# Mutations in a nanobody designed against a Porphyromonas metallo-beta-lactamase domain-containing protein

The target was a metallo-beta-lactamase domain-containing protein from Porphyromonas, or possibly one domain of it.

Target sequence: MDSTYIHRPSFAAHRLIIGETSFSYPLLWLDTTSGCWELSSFSHESEAVVFLSGSLLLCPADLSPHLPADTQSVTLSEMQSRLHLLQTVPVHLYHFPTVSSLAHLLR

Starting nanobody sequence, numbered sequentially: EVQLVESGGGLVQAGGSLRLFCAASGFTLIDYSTAWLRQAPGKRREWVALISRDGSIYYADSVKDRFTISRDNAKNTVSLQMNSLKPEDTAIYFCARRKGIFGQLWGQGTQVTVSS

Here is the predicted structure of the unmutated complex.
């Protein structure tokens, strides 16, 4: 393996963005059984995760990554539903360290 | 009158091959991303292959190197060549055109059954 991040199971950040909605302090992991991203709330004390300052963006693999100007905050349950619907196509996970940063493809 | 119609499904023994077809009417497939998805009994629908407008191709890890997606612009079809089939490939296969970030236009599906 040539990268330590290829097989890390969990990512946390300040925000997760899907479309025009956001969720604060996400914990994302790739479920090895389903091959799908799953979402919960990040807890500092109880988890060994890669915390990435800034925003995580999940979007369809065939679209260019783009941070929207504004997002609507949603509940965990609402974002989980959106995540499920999104994953009927291939998706990429990107990290934006700041709002003006280039997207960093994580997976 | 925008439609997608899947065909080519059937029963095949493990190790065999099938070719699925997706015919579009009412629109031109090259202008959209087109995906193949499948749904096995008791499982959620999962994508297996996608060809984008610019021709970029994506495969799910479970089918990579066994399945090949292609587009025939003259016939306005997308096909999925499935080789080295396994019982776990048994599912209803759907062709989908993506509409926005979440919505998709779906066909009715075609059954693929792989016997051991």
């Amino acid at each position: 393996m040539d990268s330590t991040y290829i097989h890390r199971p969990s990512f946390a950040a300040h925000r997760l963005i899907i479309g025009e909605t956001s969720f604060s302090y996400p914990l994302l992991w790739l479920d090895t059984t389903s091959g799908c991203w799953e979402l919960s709330s990040f807890s500092h004390e109880s988890e060994a995760v890669v915390f990435l300052s800034g925003s995580l963006l999940l979007c369809p693999a065939d679209l260019s990554p783009h941070l929207p100007a504004d997002t609507q905050s949603v509940t965990l349950s609402e974002m989980q539903s959106r995540l499920h619907l999104l994953q009927t196509v291939p998706v990429h996970l990107y990290h934006f360290p700041t709002v003006s940063s280039l997207a960093h493809l994580l997976r | 009158e925008v439609q997608l119609v899947e065909s080519g499904g059937g029963l095949v023994q493990a190790g065999g091959s099938l070719r699925l077809f997706c015919a579009a009417s009412g629109f031109t497939l090259i202008d959209y991303s087109t995906a193949w998805l499948r749904q096995a009994p008791g499982k959620r629908r999962e994508w297996v292959a996608l060809i984008s407008r610019d021709g970029s191709i994506y495969y799910a890890d479970s089918v990579k190197d066994r399945f090949t997606i292609s587009r025939d612009n003259a016939k306005n079809t997308v096909s999925l060549q499935m080789n080295s089939l396994k019982p776990e490939d048994t599912a209803i296969y759907f062709c989908a055109r993506r509409k926005g970030i979440f919505g998709q236009l779906w066909g009715q599906g075609t059954q693929v059954t792989v016997s051991s």

All structures and outcomes described here were computed, not measured, and real binding may differ.

## Q104M

Gln104, in CDR3 of the starting nanobody, only grazed the target's loop residues Thr88 and Val89. Its mutation to methionine was predicted to stabilize the complex, and this variant became the template, the best design so far and the basis for further mutations.

Met104 touched the same residues just as lightly, but contacts shifted elsewhere. The binder's Ser52, Ile101 and Trp106 gained packing against the target's Asp62, Leu63 and Thr88, respectively, while binder Arg98 lost contact with target Val89. Replacing a polar amide with a flexible, nonpolar side chain may have helped the surrounding interface settle, although the contacts of Met104 itself did not explain the gain.

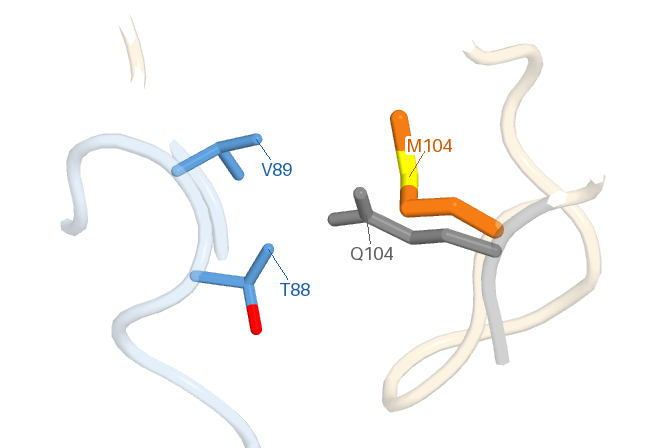
Q104M beside target Thr88 and Val89, with the old side chain in gray, the new one in orange and the target's residues in blue. Here and below, any dashes link polar atoms that lie close in one sampled model; the discussion ignores those that don't recur across predictions.

## R53K

Arg53, in the binder's CDR2, had no lasting contact with the target. Lysine in its place was predicted to be tolerated but brought no advantage, so the template was kept. Lys53 also found no partner, and exchanging one positive side chain for another presumably mattered little there.

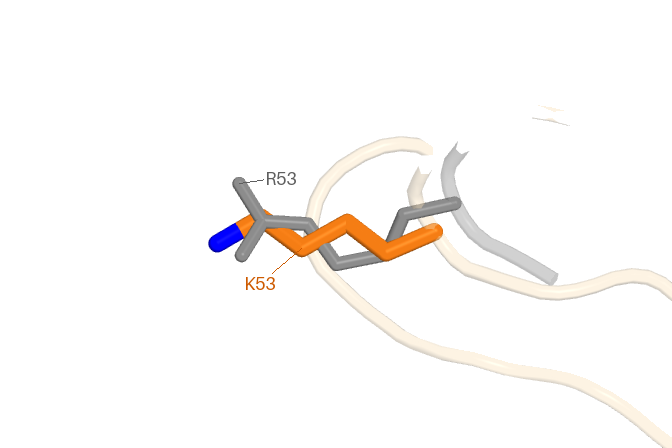
R53K, with no target residue near enough to be drawn.

## R98F and F102L

Two CDR3 residues were mutated together. Arg98, which became phenylalanine, had formed a salt bridge with the target's Asp62 and rested against its Pro60. Phe102, which became leucine, had lain against target Ile18 and the helical residues Arg82, Leu85 and Leu86.

The variant came out far behind the template in the prediction and could not be placed reliably on the target. Phenylalanine cannot form a salt bridge, and leucine offers less surface than an aromatic ring. Either loss could have been responsible.

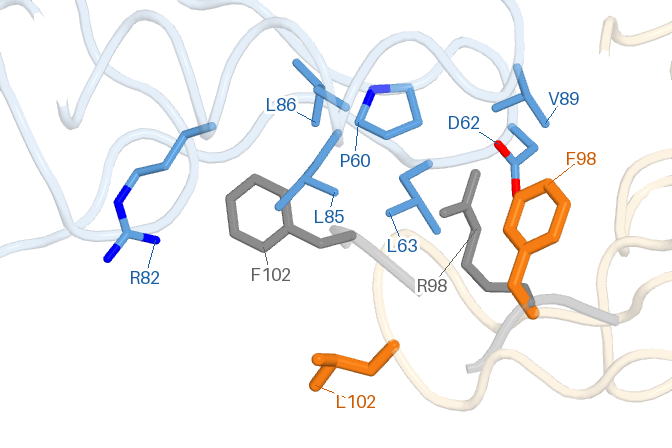
R98F and F102L overlaid on the template's pose, with target Pro60, Asp62, Leu63, Arg82, Leu85, Leu86 and Val89.

## S33N and R98K

This variant changed two binder residues that engaged the target's Asp62. Ser33 in CDR1, which packed against it and formed a hydrogen bond to it, became asparagine. Arg98, its salt-bridge partner and a neighbor of target Pro60, became lysine.

The predicted effect was strongly negative, and no dependable binding mode emerged. Both mutations preserved polarity, and lysine preserved the charge, which suggested that recognition of Asp62 depended on exact geometry. Asparagine is larger than serine and lysine lacks arginine's flat guanidinium group, but their effects could not be separated.

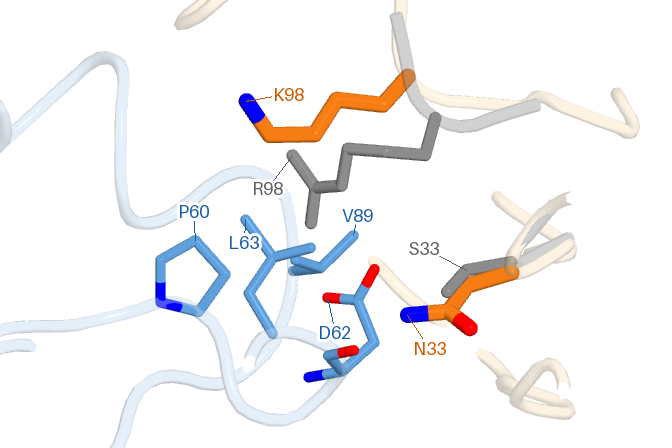
S33N and R98K overlaid on the template's pose, with target Pro60, Asp62, Leu63 and Val89.

## D54G

Asp54, a CDR2 residue without a consistent partner on the target, was mutated to glycine. The variant came out about level with the template in the prediction and was not adopted. Gly54 did not engage the target either, so neither the negative charge nor the side chain appeared to be needed.

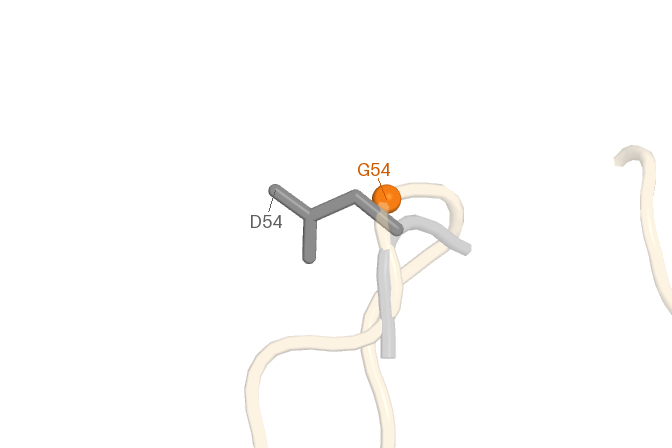
D54G, with no target residue within drawing distance.

## T34I

Thr34 followed Ser33 in CDR1 but made no regular contact with the target. Isoleucine was predicted to be tolerated, without benefit, and the template stood. Ile34 likewise stayed out of the interface. A hydrogen bond from the binder's Tyr58 to the backbone of target Ala61 disappeared, suggesting that this bond contributed little.

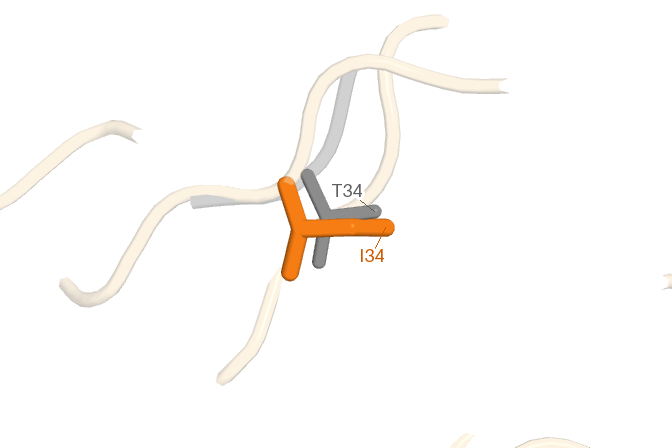
T34I, with no target residue close enough to appear.

## S33R and I101V

The binder's Ser33, hydrogen-bonded to target Asp62, became arginine, while Ile101 in CDR3, which touched target Pro60, Leu63 and Leu86, became valine. Together the mutations were predicted to destabilize the complex severely, leaving the nanobody's position uncertain.

Although arginine could in principle pair with aspartate, it may have been too long for a site that suited serine. Valine may also have reached less of the hydrophobic surface, and the variant did not distinguish these causes.

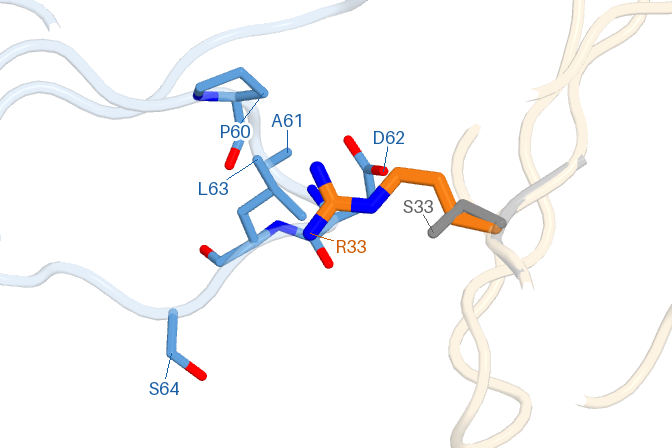
S33R overlaid on the template's pose, with target Pro60, Ala61, Asp62, Leu63 and Ser64.

## S33D

Here Ser33, the binder's hydrogen-bond partner for target Asp62, was mutated on its own, to aspartate. This was predicted to be highly damaging, and no trustworthy arrangement of the two chains was found. The likely cause was the exchange of a small hydrogen-bond donor for a larger group that normally cannot donate, perhaps aggravated by repulsion between the two carboxylates.

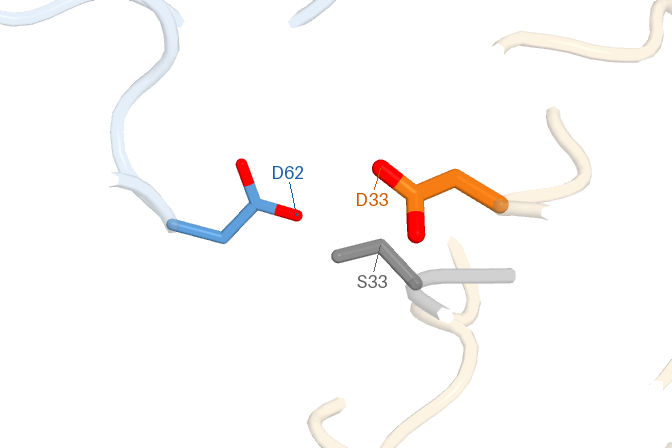
S33D beside target Asp62.

## I101M

Ile101 in CDR3, which lay against the target's Pro60, Leu63 and Leu86, was mutated to methionine. The variant came out ahead in the prediction and became the template, now carrying Q104M and I101M.

Met101 kept those contacts and also reached the target's Ile18 and Gly19. Its longer, unbranched side chain probably followed this hydrophobic surface further than isoleucine could. The hydrogen bond between binder Tyr58 and the backbone of target Ala61 was lost, again suggesting that it was dispensable.

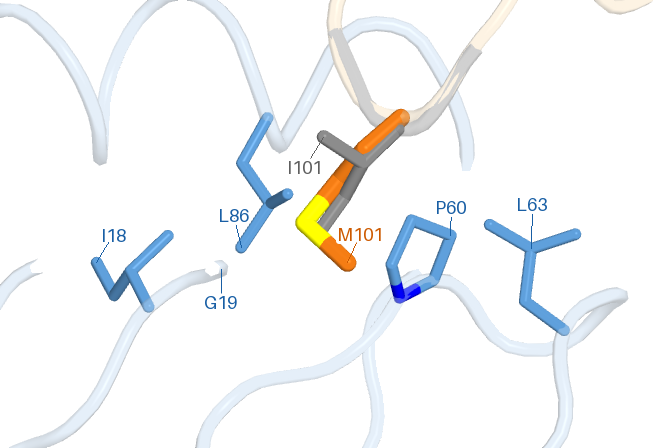
I101M among target Ile18, Gly19, Pro60, Leu63 and Leu86.

## F102W

The binder's Phe102, which covered target Ile18, Arg82, Leu85 and Leu86, was enlarged to tryptophan. The predicted effect was negative, and the template retained phenylalanine.

Trp102 touched the same target residues. Elsewhere, the binder's Trp47 gained contact with target Thr88 as its Trp106 lost it, binder Leu50 met target Pro90, and Tyr58 recovered its hydrogen bond to the target's backbone at Ala61. These contacts did not readily explain the decline, though the bulkier indole may have nudged the nanobody into a less favorable fit.

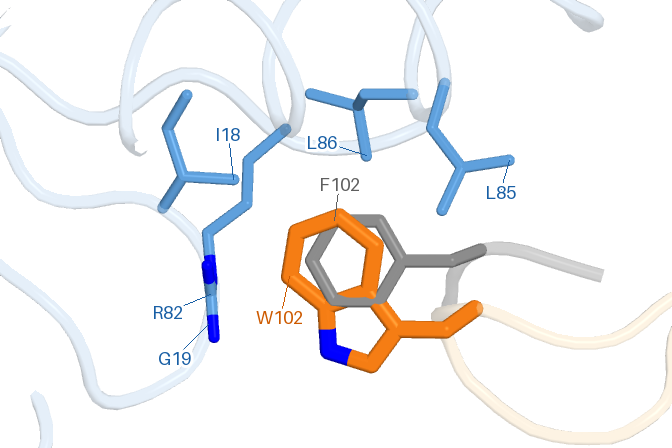
F102W with target Ile18, Gly19, Arg82, Leu85 and Leu86.

## S33Q

Glutamine was substituted for the binder's Ser33, whose hydroxyl had engaged target Asp62. The variant fell far behind in the prediction, with no well-defined complex to inspect. Glutamine is uncharged and can donate hydrogen bonds, so polarity alone seemed insufficient. Its amide probably lay too far from the backbone to take the place of the hydroxyl.

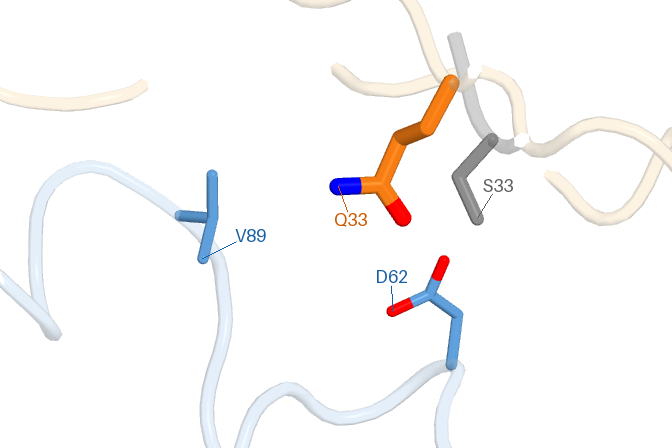
S33Q with target Asp62 and Val89.

## S52P and G103Q

Ser52 in CDR2, which rested against the target's Asp62, became proline, and Gly103 in CDR3, which had no persistent target contact, became glutamine. The pair was predicted to be advantageous, and both mutations joined Q104M and I101M in the template.

Pro52 still packed against Asp62, Gln103 found no steady partner, and the binder's Met101 lost contact with target Pro60, so the contacts did not account for the gain. Introducing proline and removing glycine both restrict backbone motion, and either might have helped hold a loop in its bound shape. Neither mutation was tested alone.

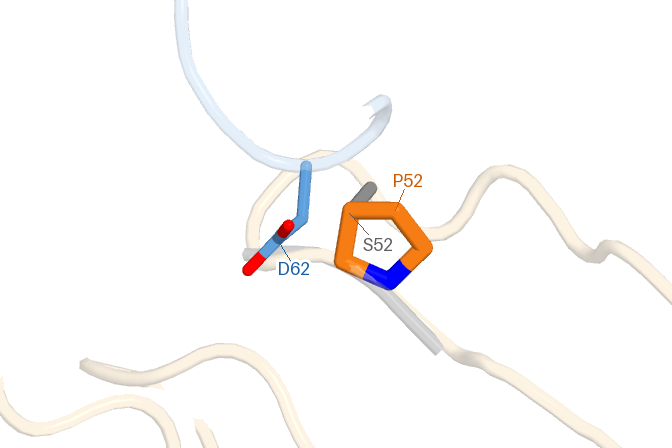
S52P beside target Asp62.

## L50S

Leu50 in CDR2, in contact with the target's Asp62 and Val89, was mutated to serine. This was predicted to destabilize the complex greatly, and the nanobody no longer had a reliable placement. Leucine had spanned two separate loop segments of the target, and a small polar side chain probably left a gap between them at the interface.

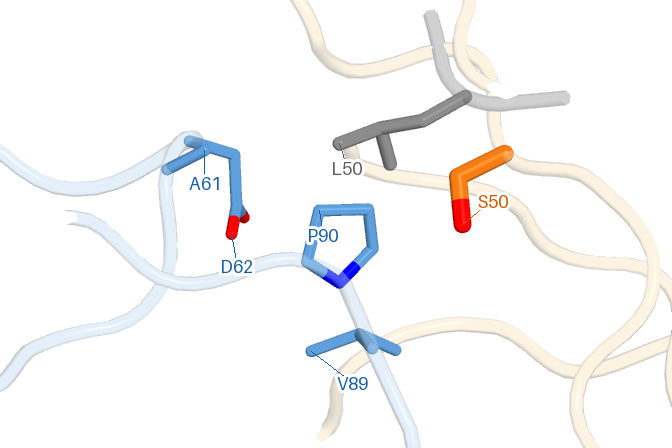
L50S with target Ala61, Asp62, Val89 and Pro90.

## F102S

Serine was next placed at the binder's Phe102, whose ring had lain against target Ile18, Arg82, Leu85 and Leu86. The predicted effect was sharply negative, and no contacts could be assigned with confidence. Serine presumably left this largely nonpolar patch uncovered. Together with the milder setback for tryptophan, this suggested a preference for a hydrophobic group of about phenylalanine's size.

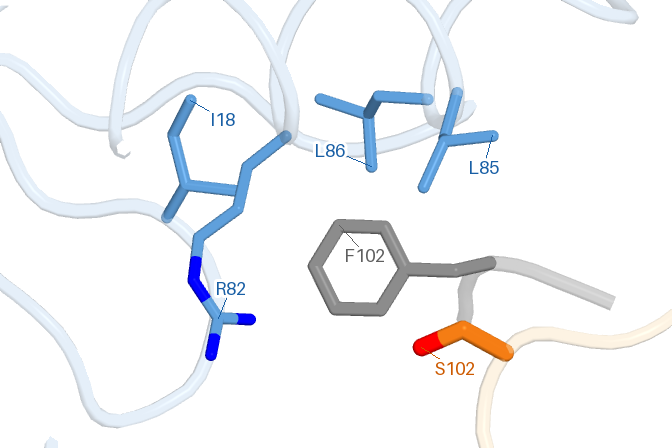
F102S overlaid on the template's pose, with target Ile18, Arg82, Leu85 and Leu86.

## S33L

The binder's Ser33, still hydrogen-bonded to target Asp62 in this template, was mutated to leucine. The mutation was predicted to be severely damaging and left the binding mode unresolved. Leucine would remove the hydrogen bond and set nonpolar bulk beside a carboxylate. Since acidic, neutral polar and hydrophobic replacements had all fared similarly, greater size and loss of the hydroxyl were the likeliest shared causes.

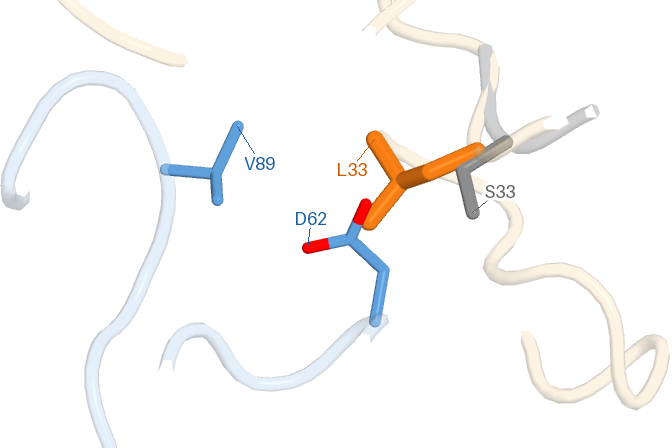
S33L overlaid on the template's pose, with target Asp62 and Val89.

## L29V

Leu29 in CDR1, which did not consistently touch the target, was shortened to valine. The predicted effect was roughly neutral, and the template was unchanged. Val29 made no lasting contact either, as might be expected for a conservative exchange outside the interface.

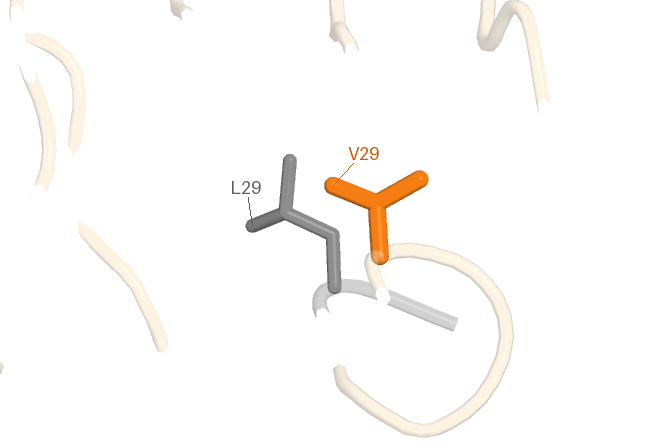
L29V, with no target residue near enough to be shown.

## S33R and Y58R

Arginine was introduced at two binder positions: Ser33, the partner of target Asp62, and Tyr58 in CDR2, which leaned on target Ala61. The variant came out far behind in the prediction and had no credible orientation on the target. Given the other results at position 33, crowding there could have sufficed, so the effect of Y58R remained unknown.

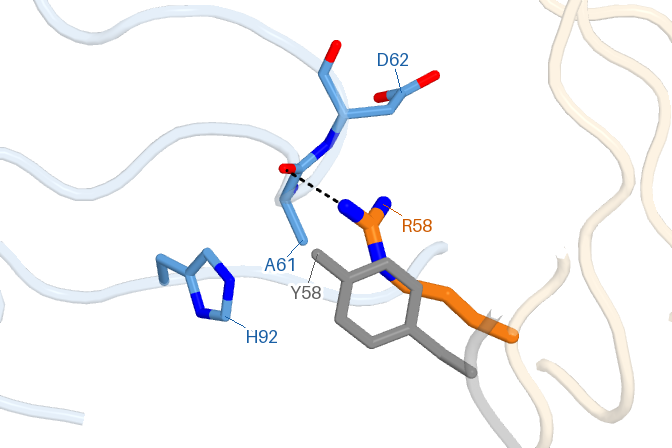
Y58R with target Ala61, Asp62 and His92.

## T34I in the updated template

The binder's Thr34, still without a regular target contact, was again mutated to isoleucine, now in a template that had acquired I101M, S52P and G103Q. Once more it was predicted to be tolerated without gain, and it was not carried forward. Ile34 did not engage the target, suggesting that the intervening mutations had given this position no new role.

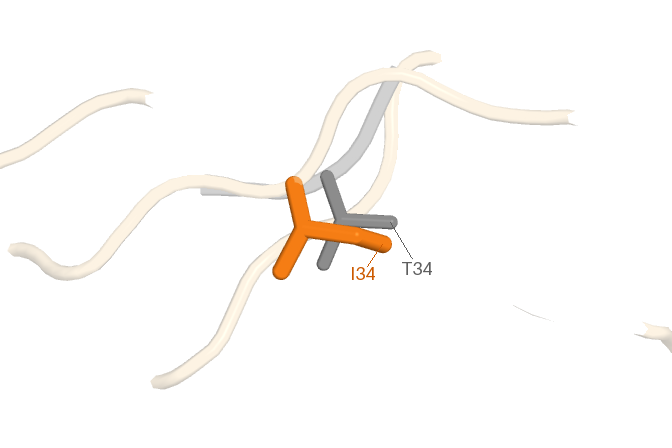
T34I, with no target residue in range to be drawn.

## The resulting design and what the predictions favored

The best design overall carried S52P, I101M, G103Q and Q104M. It came out far ahead of the starting nanobody in the prediction, and its interface was modelled with confidence.

Final sequence: EVQLVESGGGLVQAGGSLRLFCAASGFTLIDYSTAWLRQAPGKRREWVALIPRDGSIYYADSVKDRFTISRDNAKNTVSLQMNSLKPEDTAIYFCARRKGMFQMLWGQGTQVTVSS

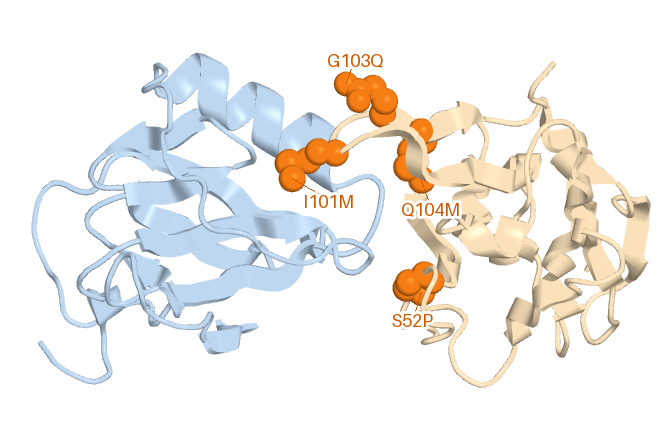
The whole final complex, with the target in pale blue, the binder in pale orange and the side chains that differ from the start as orange spheres.

The predictions favored a closely fitted setting for the target's Asp62, with a hydrogen bond from the binder's Ser33, a salt bridge from Arg98, and packing from Leu50 and Pro52. Position 33 called for the small hydroxyl side chain of serine, and position 50 for nonpolar bulk that also reached target Val89. Arginine was the prudent choice at position 98, although it was only ever mutated alongside another residue.

They also favored hydrophobic CDR3 side chains over the target's Ile18, Leu63, Leu85 and Leu86, namely flexible methionine at binder position 101 and phenylalanine at 102. Methionine was preferred to glutamine at 104, where it joined the framework residues Leu37, Trp47 and Trp106 along the target loop from Thr88 to Pro90. Pro52 and Gln103 were supported only as a pair, and the mutations tried at binder positions 29, 34, 53 and 54 made little difference. The changes to avoid, according to the predictions, were a larger side chain at 33, a small polar one at 50 or 102, and a ring as large as tryptophan's at 102.